# Editing a minibinder against a Knr4/Smi1-like protein

The target is a bacterial Knr4/Smi1-like domain-containing protein.

Target sequence: MDEFWTNSKYFTGPPLRDGMVQEAEALLGYKLPASYIALLQSRNGGTPIRDCFPTTTPTLWAKDHIALSGIRGVGGEWGIDSASLGSIPMIQEWGYPNIGIVIGECPSAGHDAVMLDYSLCGASGEPRVVHVETECSPLQVTFLASNFQSFINGLVSSDVYAAEV

Starting binder: EDAKEFAEFQISLLRGYKGFVRKYSIEELAERFLKFIQRRYPMSKKEAEELFEFIKKLLKEIRNE

The structures and outcomes here are all computational predictions, and no effect on binding has been measured experimentally.

## Helix 1 and the polar contacts

The first variant pairs F6Q with F33Y. The binder's F6, in helix 1, packs against the target's Y10 and W78, while F33, in helix 3, rests on the target's A109. The variant ranks lower than the starting design, which remains the running best. The model cannot place it reliably, so new contacts are unknown, though losing an aromatic ring at position 6 is a plausible cost.

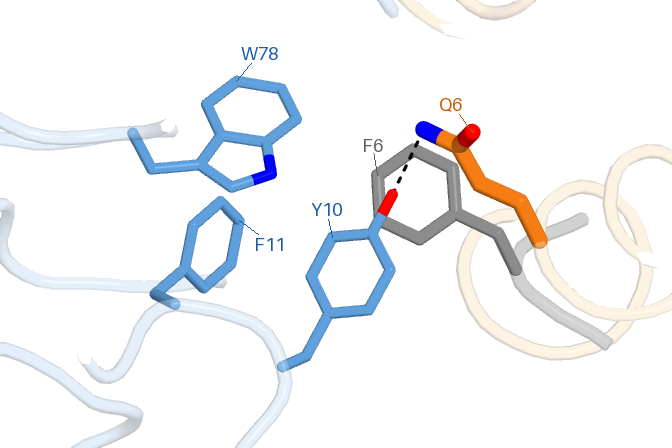
F6Q beside the target's Y10, F11 and W78, with the old side chain gray, the new one orange and target residues blue. Throughout, dashed lines are the polar contacts of just the one model drawn; the discussion ignores those that don't recur across predictions.

E5D shortens the acid that forms a salt bridge with the target's K9, and F9L removes a ring lying against the target's Y10 and F11. Predicted binding is reduced. The pose is uncertain, but leucine may cover that aromatic patch less well.

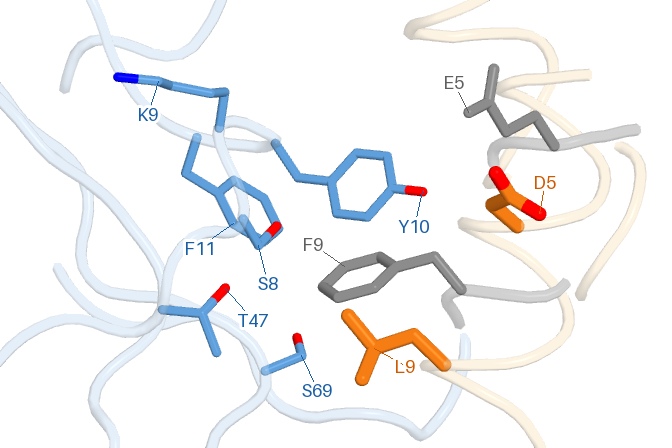
F9L and E5D near the target's K9, Y10 and F11.

Next come L14K, where leucine touches the target's W61, and Y24D, where a loop tyrosine hydrogen-bonds to the target's E135. This variant ranks lower and has no dependable pose. Either charge could be responsible: lysine replaces a nonpolar contact, and aspartate may face another acid.

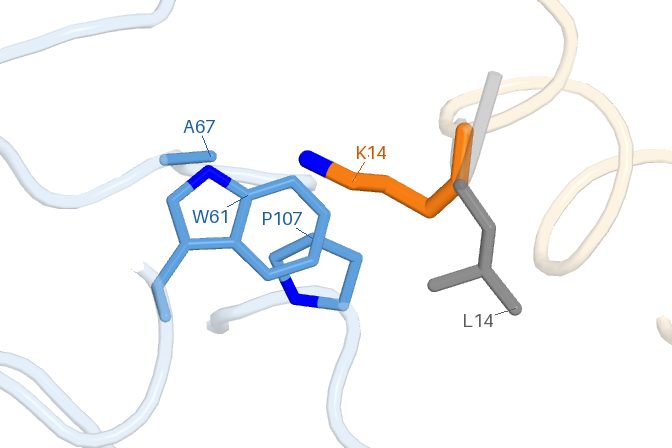
L14K near the target's W61, with the variant laid onto the earlier design's pose.

F9M changes the ring beside the target's Y10 and F11, while R32Y replaces a helix 3 arginine that lies against the target's H111 and pairs with its E135. The ranking falls. No reliable complex emerges, but methionine lacks the flat face and tyrosine cannot form the salt bridge.

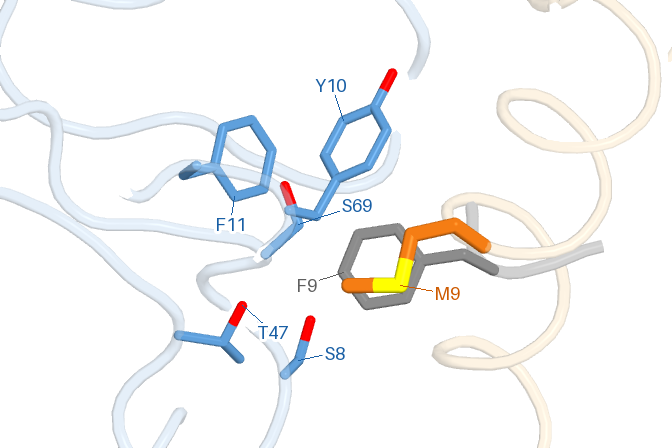
F9M among the target's Y10, F11, T47 and S69.

E5L, R32Y and R40Y replace binder residues that pair with the target's K9, E135 and E77, respectively; R40 also touches the target's W78 and L85. Predicted binding is reduced, and the starting design stays the running best. The placement is again doubtful. Giving up three salt bridges together may be too costly, whatever each is worth alone.

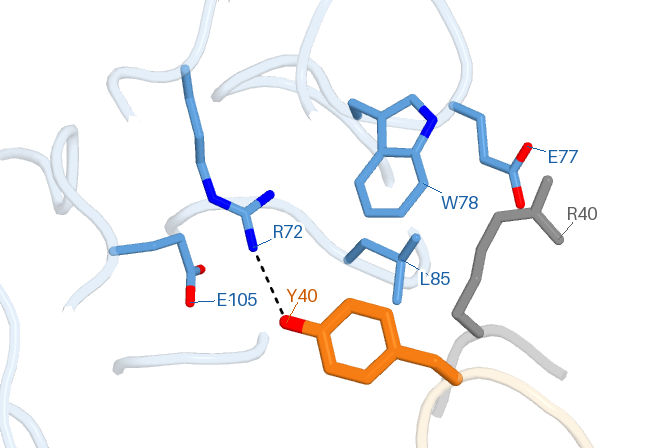
R40Y near the target's R72, E77, W78 and L85.

## Around the target's P107–A109 loop

F20Y and F33Y each add a hydroxyl. F20, in helix 2, sits against the target's L60, W61 and S108, and F33 against its A109. The variant ranks higher and becomes the running best, carrying both edits forward. The rings keep their packing, while Y20 hydrogen-bonds to the target backbone at S108 and Y33 at P107. Tyrosine probably suits this loop because it offers both a nonpolar face and a partner for exposed backbone. F33Y's earlier appearance now casts suspicion on its companion, F6Q.

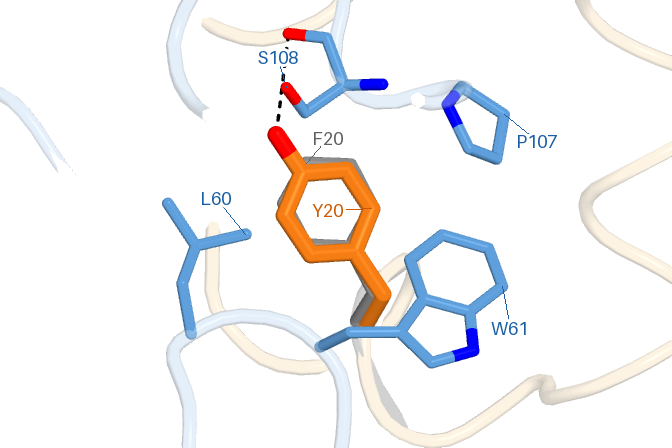
F20Y beside the target's L60, W61, P107 and S108.

E5K reverses the charge facing the target's K9. It comes with R39K, at a helix 3 arginine that touches the target's L85 and W94, hydrogen-bonds to the L85 backbone and lies near the like-charged R72. Predicted binding is sharply reduced. Without a trustworthy pose, repulsion between the binder's K5 and the target's K9 is only a possible explanation.

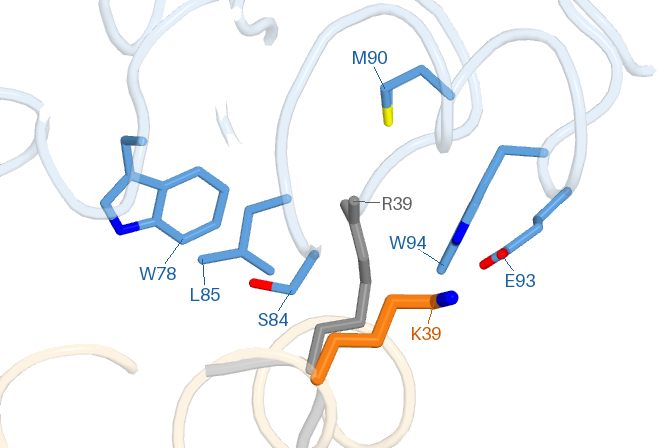
R39K near the target's L85, M90 and W94, with the variant laid onto the earlier design's pose.

F6L and Y17M remove two rings: F6 contacts the target's Y10, F11 and W78, and the loop residue Y17 its W61, A62 and H65. This variant ranks far lower, with no clear binding mode. As with F6Q, the loss of the ring at position 6 may matter, though neither edit is isolated.

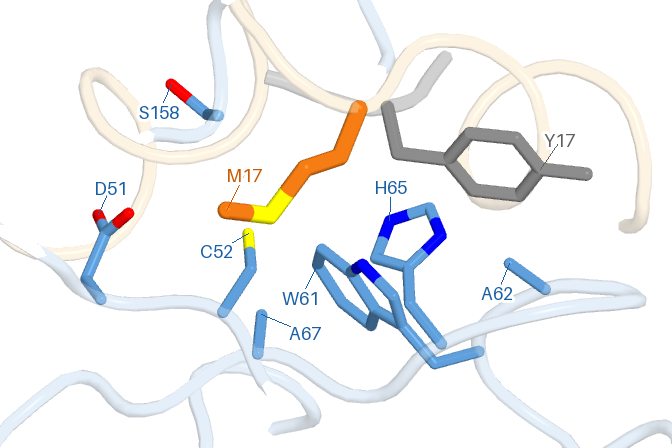
Y17M near the target's W61, A62 and H65.

L13F enlarges a helix 1 residue touching the target's S69 and P107. R40F replaces the arginine that pairs with the target's E77 and leans on its W78. Predicted binding is improved, and both edits enter the running best. F13 now also reaches the target's T47 and D51, while F40 trades the salt bridge for packing on W78 and L85. Helix 1 gains hydrogen bonds too, from the F6 backbone to the target's Y10 and from Q10 to its S69. Fuller surface coverage likely outweighs the lost charge pair.

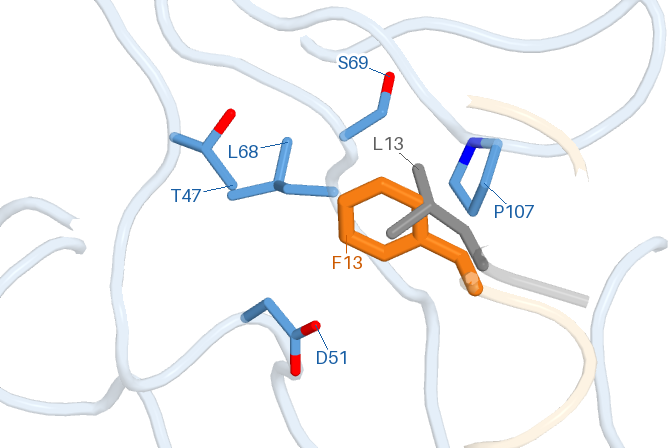
L13F among the target's T47, D51, S69 and P107.

## Beside the target's W61 and Y10

Y17H changes the ring against the target's W61, A62 and H65, and E65S alters the binder's last residue, which has no lasting target contact. The ranking is about level, so neither is kept. H17 still packs on W61 and A62 and adds a hydrogen bond to the W61 backbone, perhaps offsetting the lost H65 contact.

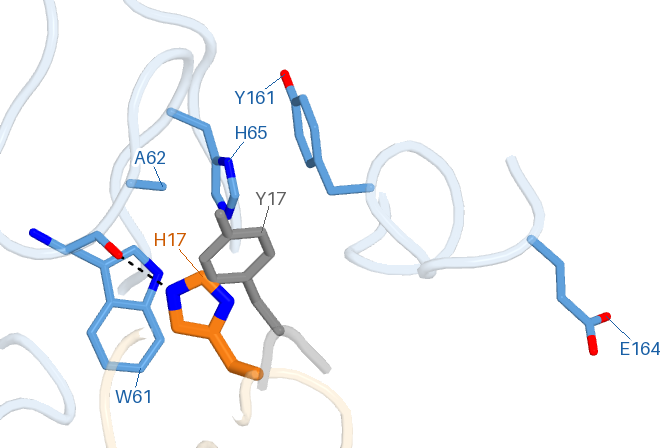
Y17H beside the target's W61, A62 and H65.

F9L returns, now with Q10S. F9 covers the target's Y10 and F11; the binder's Q10 packs on the target's P107 and hydrogen-bonds to its S69 and the backbone of C106 and S108. Predicted binding is greatly reduced. L9 retains only the target's Y10, which S10 merely grazes, and the F6 backbone bond disappears. Serine seems too short to reach glutamine's partners, and leucine too small to span both rings.

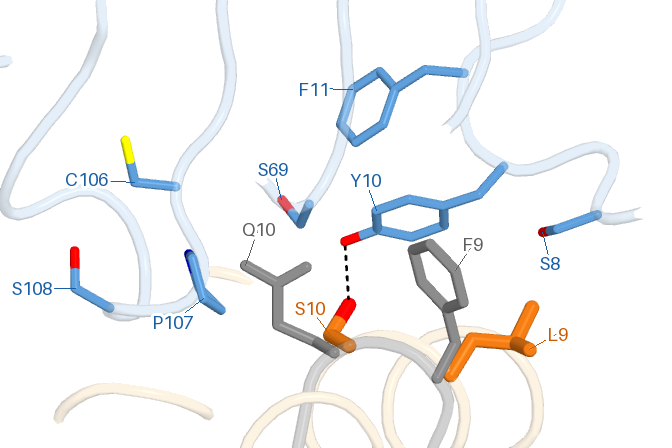
F9L and Q10S near the target's Y10, F11, S69 and C106–S108.

L14A trims a contact with the target's W61, and K23G removes a helix 2 lysine bonded to the target's L60 backbone. The variant ranks lower. A14 scarcely reaches W61 and G23 makes no persistent contact, so this edge probably loses support from both sides. Glycine may also loosen the helix.

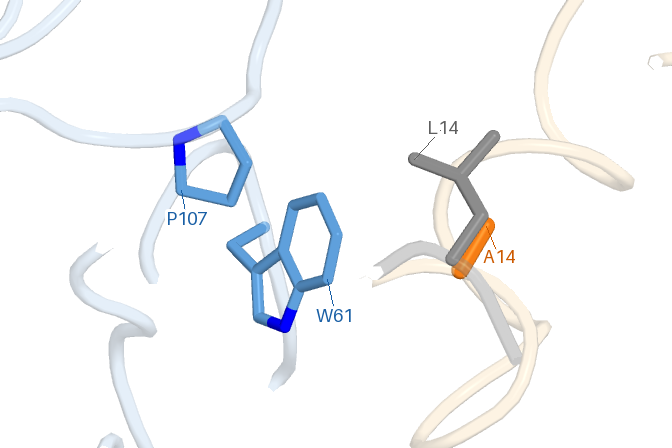
L14A near the target's W61 and P107.

F9W, F13S and Y17M arrive together. F9 contacts the target's Y10 and F11, F13 its T47, D51, S69 and P107, and Y17 its W61, A62 and H65. Predicted binding is essentially unchanged, and the running best stands. W9 extends to T47 and S69, apparently covering ground vacated by S13, which keeps only P107. M17 holds just W61; its tolerance here points toward F6L as the likelier cause of the earlier drop.

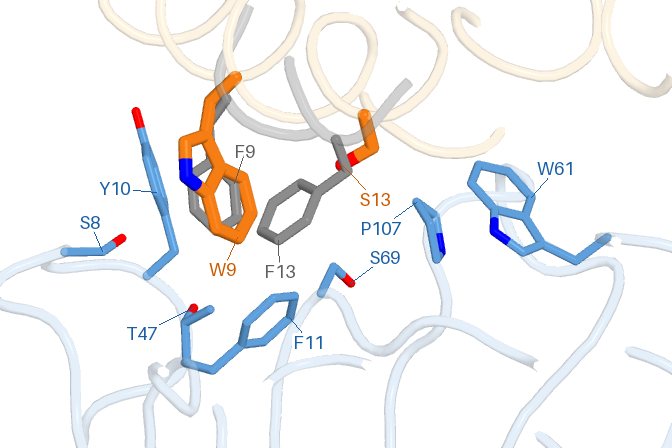
F9W and F13S near the target's Y10, F11, T47, S69 and P107.

## Helices 2 and 3 and the target's tryptophans

The next edits are E1S, K23R and F36W. E1 has no regular target contact, K23 bonds to the target's L60 backbone, and F36, in helix 3, lies on the target's A109 and G110. The variant ranks far higher, and the running best takes all three. W36 keeps those contacts and reaches the target's M90 and W94, R23 bonds to the backbone of both L60 and W61, and S1 stays free. The larger ring and arginine's extra hydrogen-bond donors are both plausible contributors.

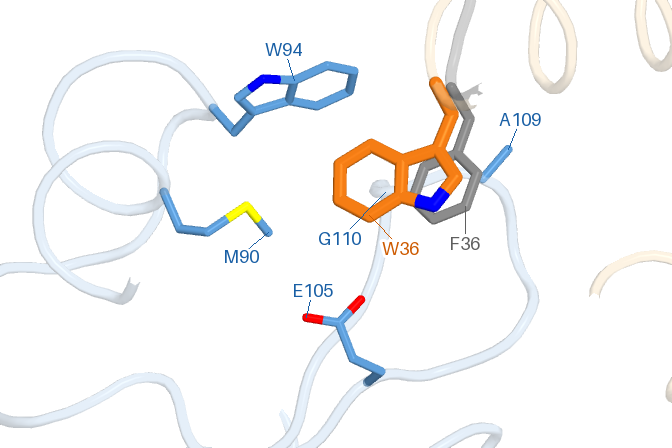
F36W among the target's M90, W94, A109 and G110.

E5Y gives up the salt bridge to the target's K9, while K18T changes a helix 2 residue that only brushes the target's E164. The ranking barely moves, and neither is retained. Y5 hardly meets the target's Y10. T18 packs on the target's W61 and bonds to its backbone, but Y17 and R23 lose their W61 contacts. This looks like an even exchange, and suggests the K9 salt bridge is dispensable here.

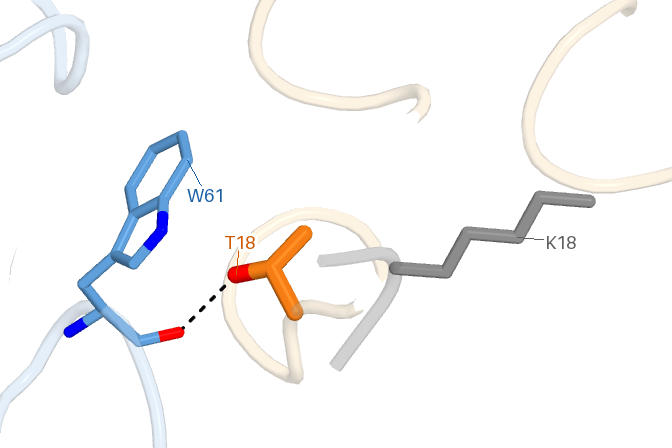
K18T beside the target's W61, with the old binder laid onto the new pose.

Y17E replaces the ring touching the target's W61, A62, H65 and E164, and F40W enlarges the one on its W78 and L85. Predicted binding holds about steady, leaving the running best in place. W40 adds the target's F11 and R72, whereas E17 keeps only W61 and A62, and R23 loses its W61 bond. Gains and losses may cancel.

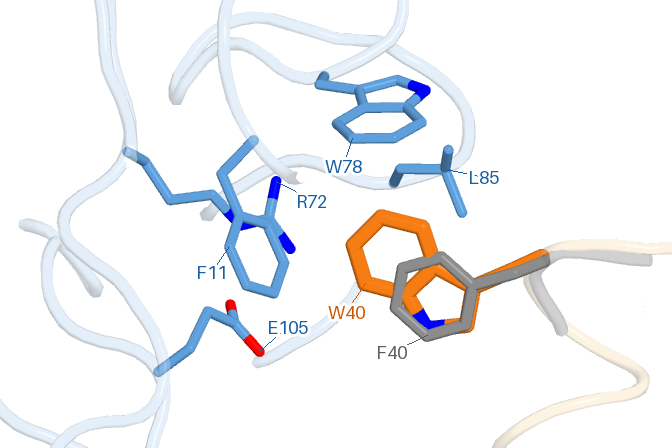
F40W among the target's F11, R72, W78 and L85.

L14F puts a ring where leucine meets the target's W61, and R39L shortens a side chain lying on the target's M90 and W94. The variant ranks about the same and is not adopted. F14 still touches only W61, L39 keeps W94, and R23 again loses its W61 bond. The added bulk at position 14 seems to find no new partner.

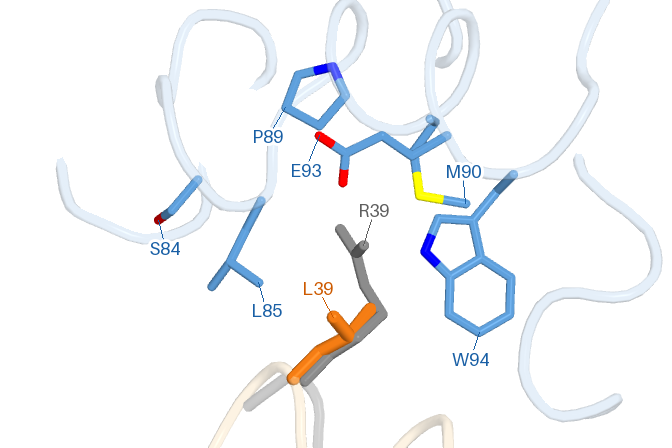
R39L near the target's L85, M90 and W94.

## What the target wants

The best design overall carries E1S, L13F, F20Y, K23R, F33Y, F36W and R40F. It ranks far higher than the start, with a confidently modeled interface.

Final binder: SDAKEFAEFQISFLRGYKGYVRRYSIEELAERYLKWIQRFYPMSKKEAEELFEFIKKLLKEIRNE

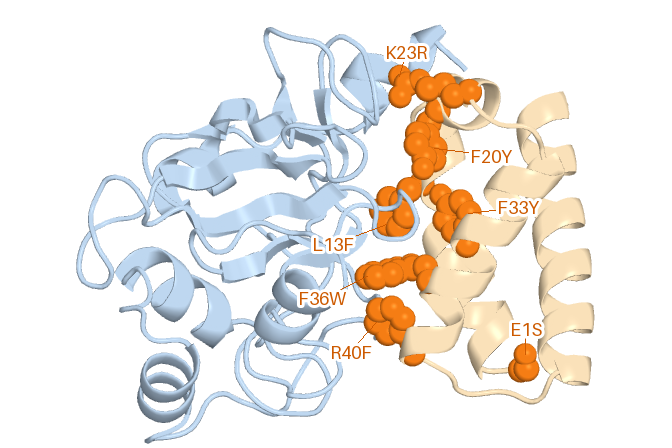
The final complex, with the target pale blue, the binder pale orange and side chains that differ from the start as orange spheres.

The predictions favor aromatic coverage supported by hydrogen bonds to the target's backbone, although edits came in groups and individual credit is inferred. In binder helix 1, they favor rings at 6 and 9 against the target's Y10 and F11, glutamine at 10, and a substantial nonpolar residue at 14 against W61. Phenylalanine suits 13, though serine is tolerated alongside W9.

Binder tyrosines at 20 and 33 engage the target's P107–S108 backbone, and arginine at 23 its L60–W61 backbone. In helix 3, the models favor arginine at 32 opposite the target's E135, tryptophan at 36 reaching M90 and W94, and phenylalanine or tryptophan at 40 over W78 and L85. Position 17 accepts varied side chains.

The predictions argue against losing the rings at binder positions 6 and 9 or cutting 10, 14 and 23 down to small residues. More tentatively, they disfavor lysine at 5 or 14 and aspartate at 24.